# Fitting a nanobody to a Micromonospora carrier domain

A surface that mixes acidic side chains with nonpolar ones poses a double problem. A binder has to cover the greasy patches while leaving the nearby carboxylates either in water or paired with suitable partners. The target here, a carrier domain-containing protein from Micromonospora, presents such a surface across its helices and loops.

Target sequence: MTGLPEPTGLHEPVAAILRDEVLAAVLPGLDVQPTANLFESGADSLALIRLVNRANRVFEVEVDAAAFFQQPTSDVLTRLVVDQLQGGTGPGAAQ

Starting nanobody: QVQLVESGGGMVQPGGSLRLSCAASGFLVGEKIMSWVRRAPGKGPEWVSTITPGRGTTYYADSVKGRFTISRDNAKNTLYLQMNSLKPEDTALYYCARLGRRDPGSIHRDYWGQGTQVTVSS

A model of the two together, with the target as the first chain:
């Protein structure tokens, strides 16, 4: 049967899980705003790659690291994950 | 084959309680991010609550925080939503859902059940 459209409000739980399960694990003790550039906040390139890899594992998605590196904030990582969960990043096919 | 079957809905007066169940097959609920989503009359689906794998950290929409509790029983492979202090605005079709997209080319994947109706009215 046809599935339901993606719910509104997914950004909130995805952001919370990213904070608790991804950011806390890769960058322990770093307390930054969701809009803060993680590179400018002390993360190096390896840490940014580890954030993408861990987010992909936790959510079972395939976020493009290059897209994240253009503006490496947790808000951007959240948006990229939500886009994957909503199936909105590539040419449309039934999900 | 993944299936999710919701149950436990019904009619209840404001202030009442209901416990929703979601029986899962084809995967283990304890290994996936599991959510409750609801669709009120005339509206699109709205996220309600989420539980993570493993330790089971829980998250709630502001509108239900303090009133609803998500939980699971891994041995029964079942997700629950305890709903207390129900309000008329909680009236909706409630679905359990598996968040996560592992098969981007799949055309037969179902991540939602059929839903269970909750009606809160005097």
């Amino acid at each position: 049967m046809t599935g339901l459209p993606e719910p509104t409000g997914l950004h909130e739980p995805v952001a919370a899980i990213l904070r608790d399960e991804v950011l806390a694990a890769v960058l322990p003790g770093l307390d930054v705003q969701p809009t803060a550039n993680l590179f400018e906040s002390g993360a190096d390139s390896l840490a940014l790659i580890r954030l993408v890899n861990r987010a992909n594992r936790v959510f079972e998605v395939e976020v493009d690291a290059a897209a994240f590196f253009q503006q490496p904030t947790s808000d951007v990582l959240t948006r990229l994950v939500v886009d994957q969960l909503q199936g909105g990043t590539g040419p449309g096919a039934a999900q | 084959q993944v299936q999710l079957v919701e149950s436990g809905g019904g009619m209840v007066q404001p202030g009442g309680s209901l416990r929703l169940s979601c029986a899962a097959s084809g995967f283990l609920v304890g290994e996936k991010i599991m959510s409750w989503v609801r669709r009120a009359p005339g509206k699109g689906p709205e996220w309600v609550s989420t539980i993570t794998p493993g330790r089971g950290t829980t998250y709630y929409a502001d509108s239900v925080k303090g009133r609803f509790t998500i939980s699971r029983d891994n041995a029964k492979n079942t997700l629950y939503l305890q709903m207390n202090s129900l309000k008329p605005e909680d009236t909706a079709l409630y679905y359990c859902a598996r968040l996560g997209r592992r098969d981007p080319g799949s055309i037969h994947r179902d991540y939602w059940g059929q839903g269970t109706q909750v009606t809160v009215s005097s």

All structures and binding outcomes below are computed predictions, not measurements. Numbering runs sequentially along each chain and follows no antibody scheme. Each variant is made from the current lead, the best design up to that point, and compared with it.

## 1. Binder positions 53, 57 and 110

Pro53 to Ala, Thr57 to Leu and Asp110 to Ile: predicted affinity is up on the starting design. In CDR3, Asp110 has no lasting partner, whereas Ile110 rests against target Leu85. Binder Arg109 also reaches that leucine and hydrogen-bonds to the backbone of target Gln84, while binder Arg101 loses its backbone bond to target Glu60. In CDR2, position 53 stays off the target and position 57 still only grazes it.

A nonpolar side chain suits a leucine neighbour better than a carboxylate does, which is a plausible explanation, although no single change is isolated. All three are carried forward.

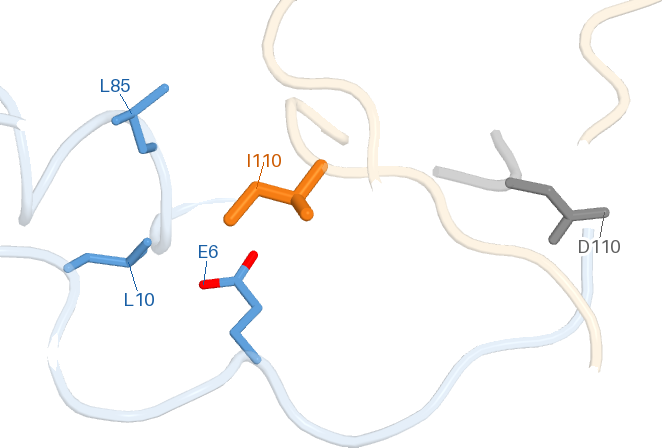
Asp110 to Ile near target Glu6, Leu10 and Leu85, with the old binder laid onto the new pose (old side chain gray, new orange, target residues blue). Here and below, any dashes link polar atoms that lie close in one sampled model; the text follows the consensus of the predictions, so the two can differ.

## 2. Binder position 55

Arg55 to Lys is evaluated next and neither helps nor hurts predicted binding. The CDR2 arginine forms a salt bridge with target Glu21, while the shorter lysine keeps the charge but hardly reaches that residue. The bridge therefore seems to add little, as is common for ion pairs competing with water. Arg55 stays.

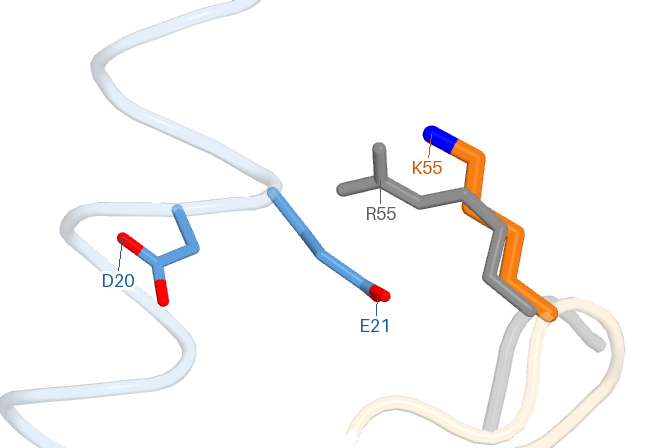
Arg55 to Lys beside target Asp20 and Glu21.

## 3. Binder position 59

The Tyr59 to Thr variant is predicted to bind far less tightly than the current lead. This CDR2 tyrosine lies across target Ala16, Ile17 and Asp20 and hydrogen-bonds to the aspartate. With threonine, the binder cannot be placed reliably. The short side chain probably supplies neither the ring's surface nor the reach of its hydroxyl. Tyr59 is kept.

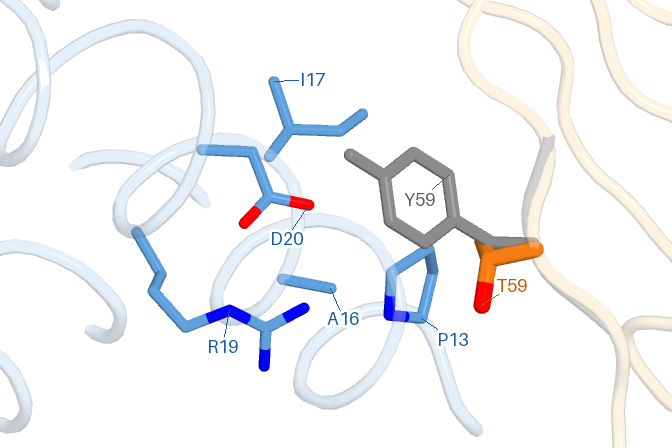
Tyr59 to Thr, laid onto the earlier design's pose, near target Ala16, Ile17 and Asp20.

## 4. Binder positions 100, 101 and 111

Taken together, Gly100 to Asp, Arg101 to Gly and Tyr111 to Trp are expected to weaken binding. Within CDR3, Asp100 meets target Phe59 but brings negative charge close to target Glu60. Gly101 gives up the arginine's salt bridge to target Glu62, and Trp111 loses a faint contact with target Met1. Binder Lys32 and Leu99 also lose packing. Charge repulsion may contribute, but the changes cannot be separated, and none is kept.

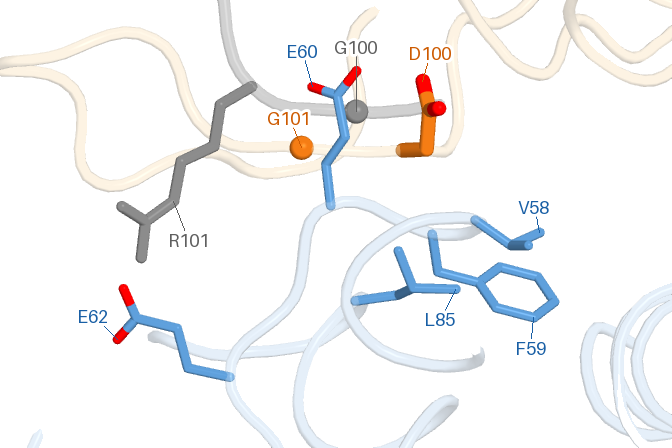
Arg101 to Gly and Gly100 to Asp near target Phe59, Glu60 and Glu62.

## 5. Binder position 52

Thr52 to Met: predicted affinity is down. Either CDR2 side chain contacts target Ile17, but with methionine present, binder Ile33 no longer does. Binder Lys32 also loses packing against target Glu60, although Ile110 of the binder gains target Leu10. A longer side chain may crowd a patch that CDR1 and CDR2 otherwise share. Thr52 remains.

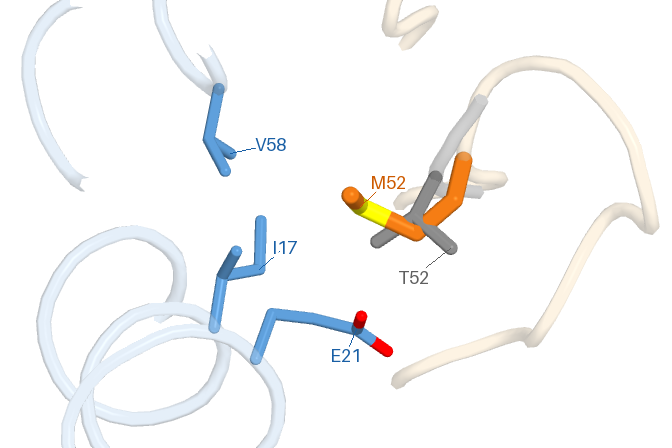
Thr52 to Met with target Ile17, Glu21 and Val58.

## 6. Binder position 59

On evaluation, Tyr59 to Trp hurts predicted binding. The larger ring keeps target Ala16 but lies toward target Glu12 and Pro13, giving up Ile17 and the hydrogen bond to Asp20. New contacts between binder Trp47 and target Thr8, Gly9 and Leu10 do not make up the difference. An aromatic ring alone appears insufficient, and the change is dropped.

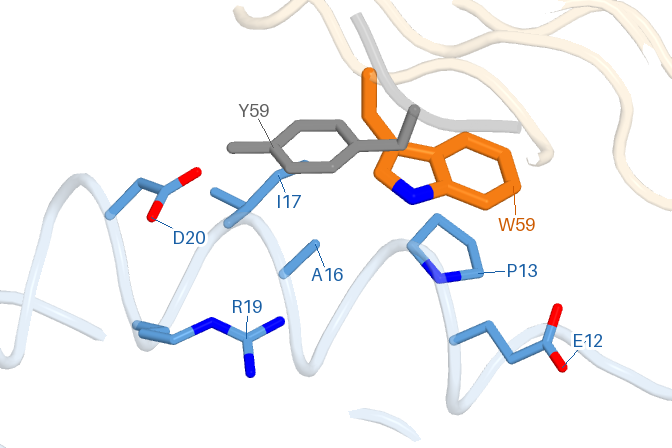
Tyr59 to Trp among target Glu12, Pro13, Ala16, Ile17 and Asp20.

## 7. Binder position 107

The Ile107 to Met variant is modelled to bind about as tightly as the current lead. The CDR3 isoleucine has no consistent partner, and methionine reaches target Ala94, near the end of the chain. Chain ends are often mobile, which could explain why the extra contact brings no clear gain. Ile107 stays.

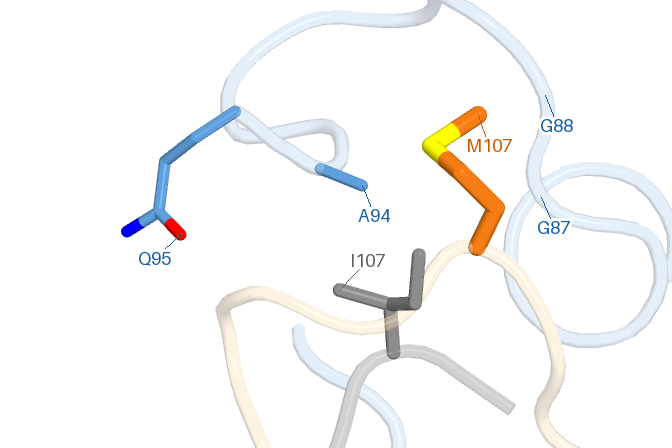
Ile107 to Met near target Gly87, Gly88, Ala94 and Gln95.

## 8. Binder positions 33, 59 and 111

As a set, Ile33 to Asn, Tyr59 to Val and Tyr111 to Ile are expected to weaken binding greatly. No dependable pose emerges. In the current lead, Ile33 of CDR1 covers the nonpolar patch of target Ile17, Val58 and Phe59, while binder Tyr111 merely brushes the target. Making position 33 polar and removing the ring at 59 could each be costly, in unknown shares. The set is discarded.

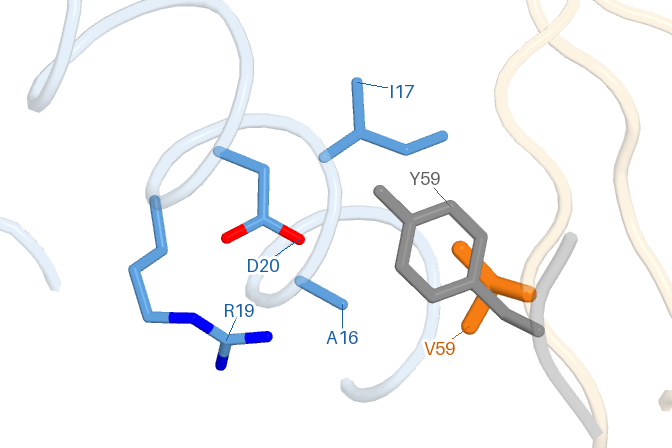
Tyr59 to Val with target Ala16, Ile17, Arg19 and Asp20.

## 9. Binder positions 55, 107 and 109

Arg55 to Ser, Ile107 to Pro and Arg109 to Gly: predicted affinity is level. Ser55 replaces the salt bridge to target Glu21 with a hydrogen bond, and binder Thr52 now bonds to that glutamate too. Pro107 stays off the target, and Gly109 gives up most of the arginine's contact with target Gln84 and Leu85. Gains in CDR2 may offset losses in CDR3, or both may be minor. The current lead stands.

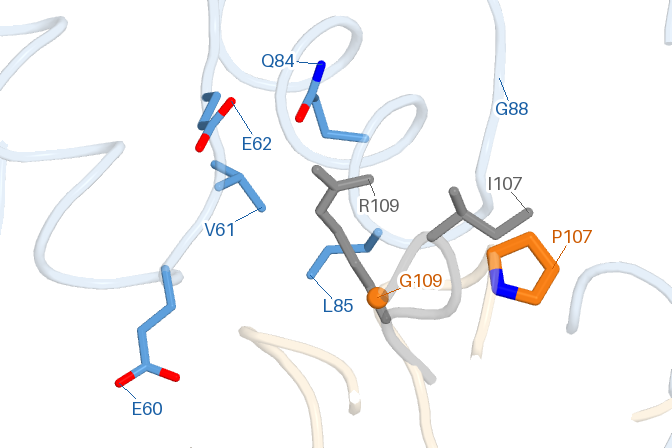
Arg109 to Gly and Ile107 to Pro near target Glu62, Gln84 and Leu85.

## 10. Binder position 59

Tyr59 to Leu, once evaluated, hurts predicted binding severely. Leucine keeps target Ala16 and Ile17 and adds Pro13, but it cannot hydrogen-bond to target Asp20. The pose shifts, and binder Leu99 comes away from target Leu85. Nonpolar contact alone seems unable to replace tyrosine, which may help set the binder's orientation. Leucine is not adopted.

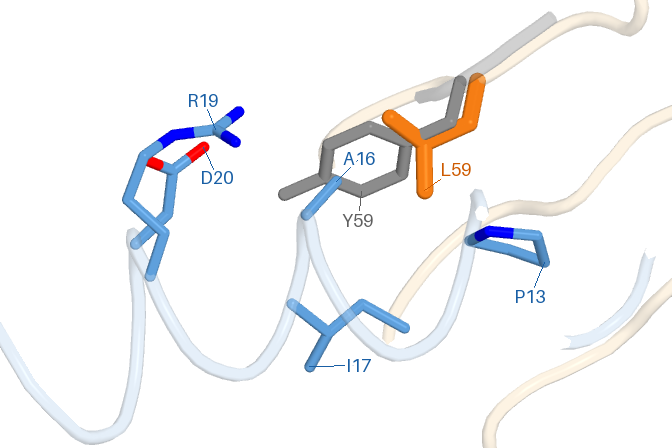
Tyr59 to Leu beside target Pro13, Ala16, Ile17 and Asp20.

## 11. Binder position 33

The Ile33 to Tyr variant is computed to bind far less tightly than the current lead. Tyrosine retains target Ile17 and Val58 but loses target Phe59. Binder Leu99 parts from target Leu85, while binder Arg101 gains contact with target Glu60. The patch probably suits a compact aliphatic group better than a long ring with a polar tip. Ile33 is kept.

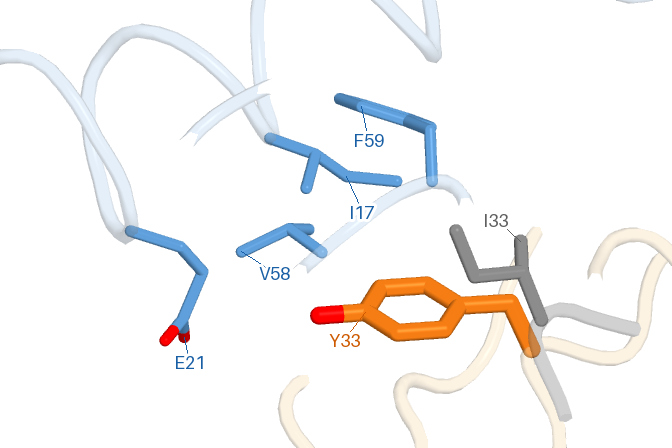
Ile33 to Tyr with target Ile17, Glu21, Val58 and Phe59.

## 12. Binder position 59

Taken alone, Tyr59 to Asn is expected to loosen binding. Asparagine only skims target Ala16, with no hold on Ile17 or Asp20. Its amide can donate hydrogen bonds but apparently falls short of the aspartate. The contacts do not explain why the penalty is milder than for leucine. Tyr59 stays.

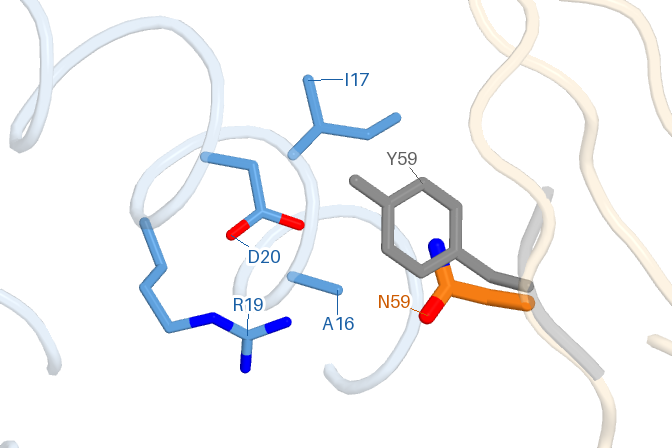
Tyr59 to Asn near target Ala16, Ile17 and Asp20.

## 13. Binder position 101

Arg101 to Gln: predicted affinity is up. This CDR3 position trades a salt bridge with target Glu62 for packing against target Glu60. Binder Trp47, Arg109 and Trp112 gain contacts with target Gly9, Val61 and Thr2 respectively, while binder Lys32 loses its packing against Glu60.

The smaller, neutral amide may let the surrounding residues settle more closely, so an acidic neighbourhood need not favor a positive charge at every position. Gln101 is carried forward in the current lead.

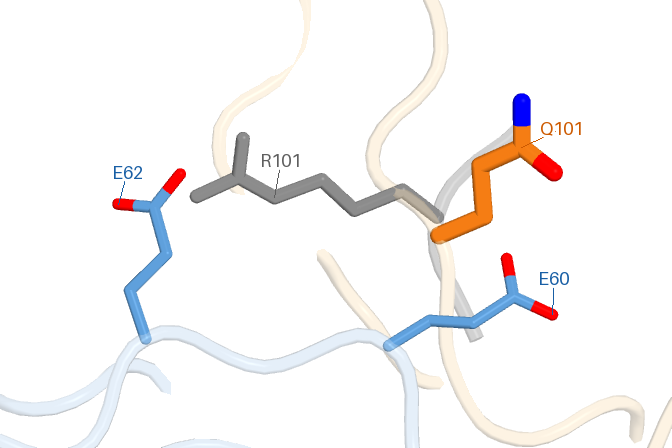
Arg101 to Gln beside target Glu60 and Glu62.

## 14. Binder position 110

Evaluation of Ile110 to Val shows that it hurts predicted binding. Valine still touches target Leu85, but framework residues Pro45 and Trp47 lose their backbone-to-backbone hydrogen bonds with target Thr8, and Pro45 leaves target Pro5. Isoleucine's extra carbon may help seat the binder, though the local contacts do not show how. Ile110 is retained.

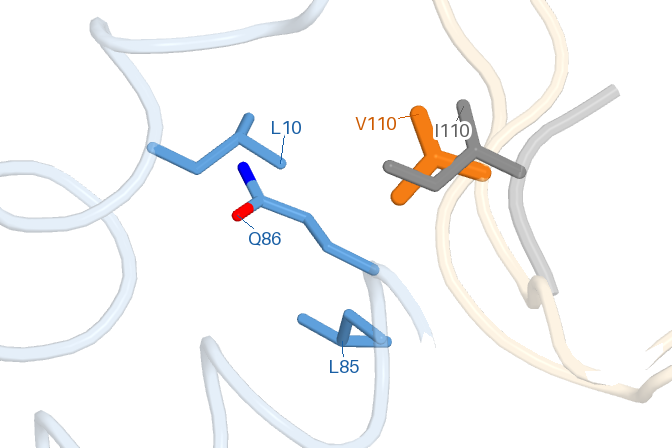
Ile110 to Val with target Leu10, Leu85 and Gln86.

## 15. Binder positions 52, 55 and 108

The variant with Thr52 to Ser, Arg55 to Val and His108 to Ser is predicted to bind about as tightly as the current lead. Ser52 keeps target Ile17 and hydrogen-bonds to target Glu21, which loses its contacts with binder positions 55 and 57. Ser108 gives up target Thr2. Among the gains elsewhere, binder Arg98 forms a salt bridge with target Glu60. The Arg55 bridge again looks replaceable, but nothing is carried forward.

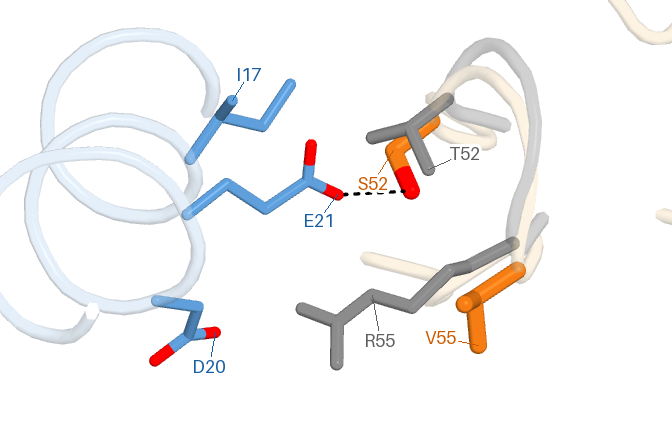
Thr52 to Ser and Arg55 to Val near target Ile17, Asp20 and Glu21.

## 16. Binder position 59

By itself, Tyr59 to Ala is expected to leave binding far weaker. The variant finds no trustworthy placement on the target. A methyl group presumably cannot cover target Ala16 and Ile17 as the ring does, and it offers target Asp20 no hydrogen bond. The current lead keeps its tyrosine.

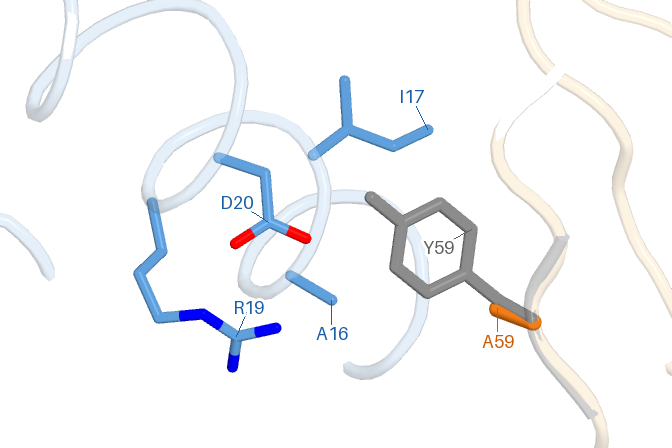
Tyr59 to Ala, laid onto the earlier design's pose, with target Ala16, Ile17 and Asp20.

## 17. Binder positions 32, 52 and 101

Lys32 to His, Thr52 to Lys and Gln101 to Asn: predicted affinity is sharply down. At target Glu60, His32 in CDR1 makes a hydrogen bond in place of a salt bridge, and the shorter Asn101 almost loses contact. Lys52 keeps target Ile17 and pairs with target Glu21, while binder Arg55 and Leu57 lose that glutamate. Crowding in CDR2 and a looser hold on Glu60 are both possible causes. All three changes are dropped.

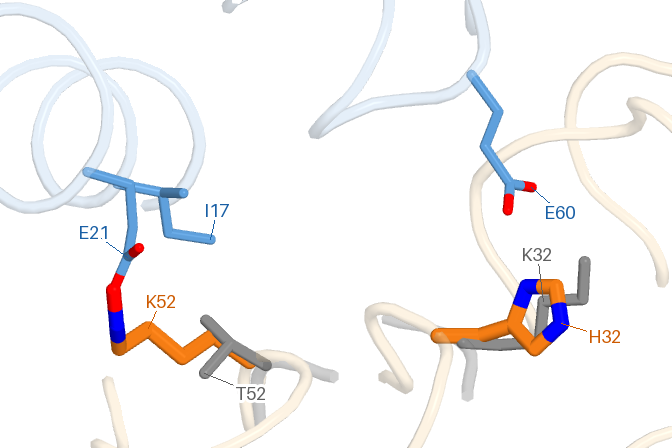
Thr52 to Lys and Lys32 to His with target Ile17, Glu21 and Glu60.

## 18. Binder positions 33, 50 and 99

Evaluated together, Ile33 to Glu, Thr50 to Val and Leu99 to Pro hurt predicted binding badly. The pose is too uncertain to read new contacts from. Glu33 would put a charge on the nonpolar patch of target Ile17, Val58 and Phe59. Pro99 removes the leucine that meets target Leu85 and constrains the CDR3 backbone, while Thr50 of CDR2 has only marginal contact to lose. No single cause is established, and none of the changes is kept.

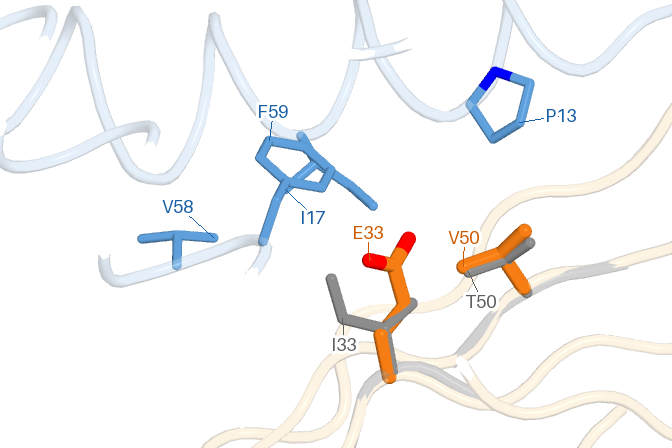
Ile33 to Glu and Thr50 to Val, laid onto the earlier design's pose, near target Pro13, Ile17, Val58 and Phe59.

## 19. Binder position 31

The Glu31 to Asp variant is modelled to bind about as tightly as the current lead. Both acids make only glancing contact with target Glu60, so shortening this CDR1 side chain probably matters little. Binder Trp112 loses target Thr2 at no evident cost. Glu31 stays.

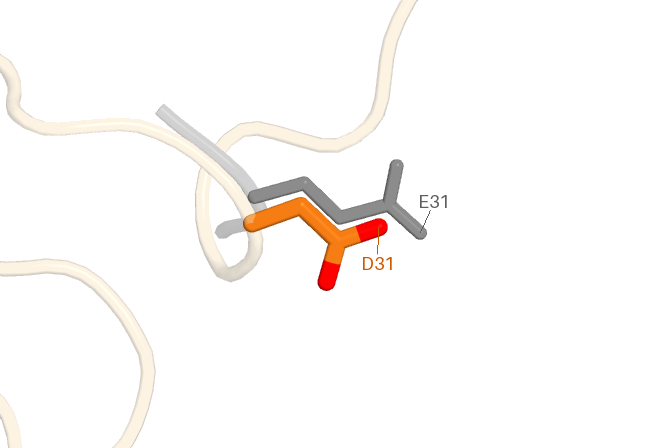
Glu31 to Asp, with no target residue close enough to be drawn.

## The final design and what the predictions favor

The best design overall is variant 13, which carries Pro53 to Ala, Thr57 to Leu, Arg101 to Gln and Asp110 to Ile. It is predicted to bind far better than the starting nanobody, with moderate confidence in the modelled interface.

Final sequence: QVQLVESGGGMVQPGGSLRLSCAASGFLVGEKIMSWVRRAPGKGPEWVSTITAGRGLTYYADSVKGRFTISRDNAKNTLYLQMNSLKPEDTALYYCARLGQRDPGSIHRIYWGQGTQVTVSS

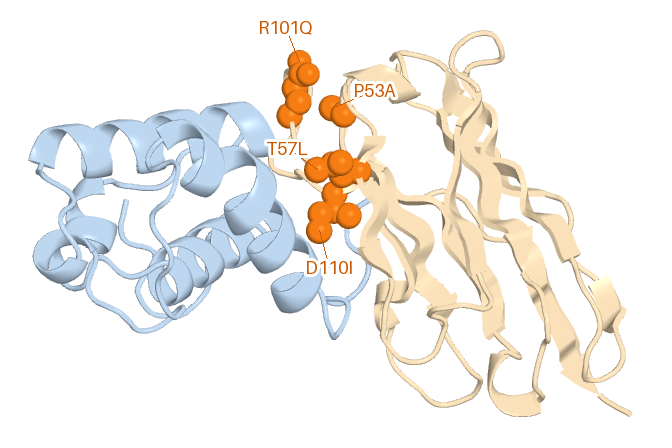
The whole final complex, with the target pale blue, the binder pale orange and the side chains that differ from the start as orange spheres.

The predictions most consistently favor tyrosine at binder position 59, its ring over target Ala16 and Ile17 and its hydroxyl available to Asp20. Nearby, they favor isoleucine at 33 for the patch of target Ile17, Val58 and Phe59, and a small side chain such as threonine at 52.

In CDR3, glutamine is preferred to arginine at 101, beside target Glu60, which also pairs with binder Lys32. Binder Leu99 and Ile110 give target Leu85 nonpolar partners, with isoleucine preferred to valine at 110. Framework residues Val37, Pro45, Trp47, Tyr95 and Trp112 hold the target's N-terminal stretch, although no variant tests them directly. Binder positions 31, 55 and 107 look tolerant, as do 108 and 109 within combined changes.

The predictions argue against replacing binder Tyr59, putting a long side chain at 52 or a bulky ring at 33, and, on evidence from combined changes only, making 33 polar or charged. Despite the target's acidity, they favor well-fitted packing and the tyrosine hydrogen bond over keeping every possible salt bridge.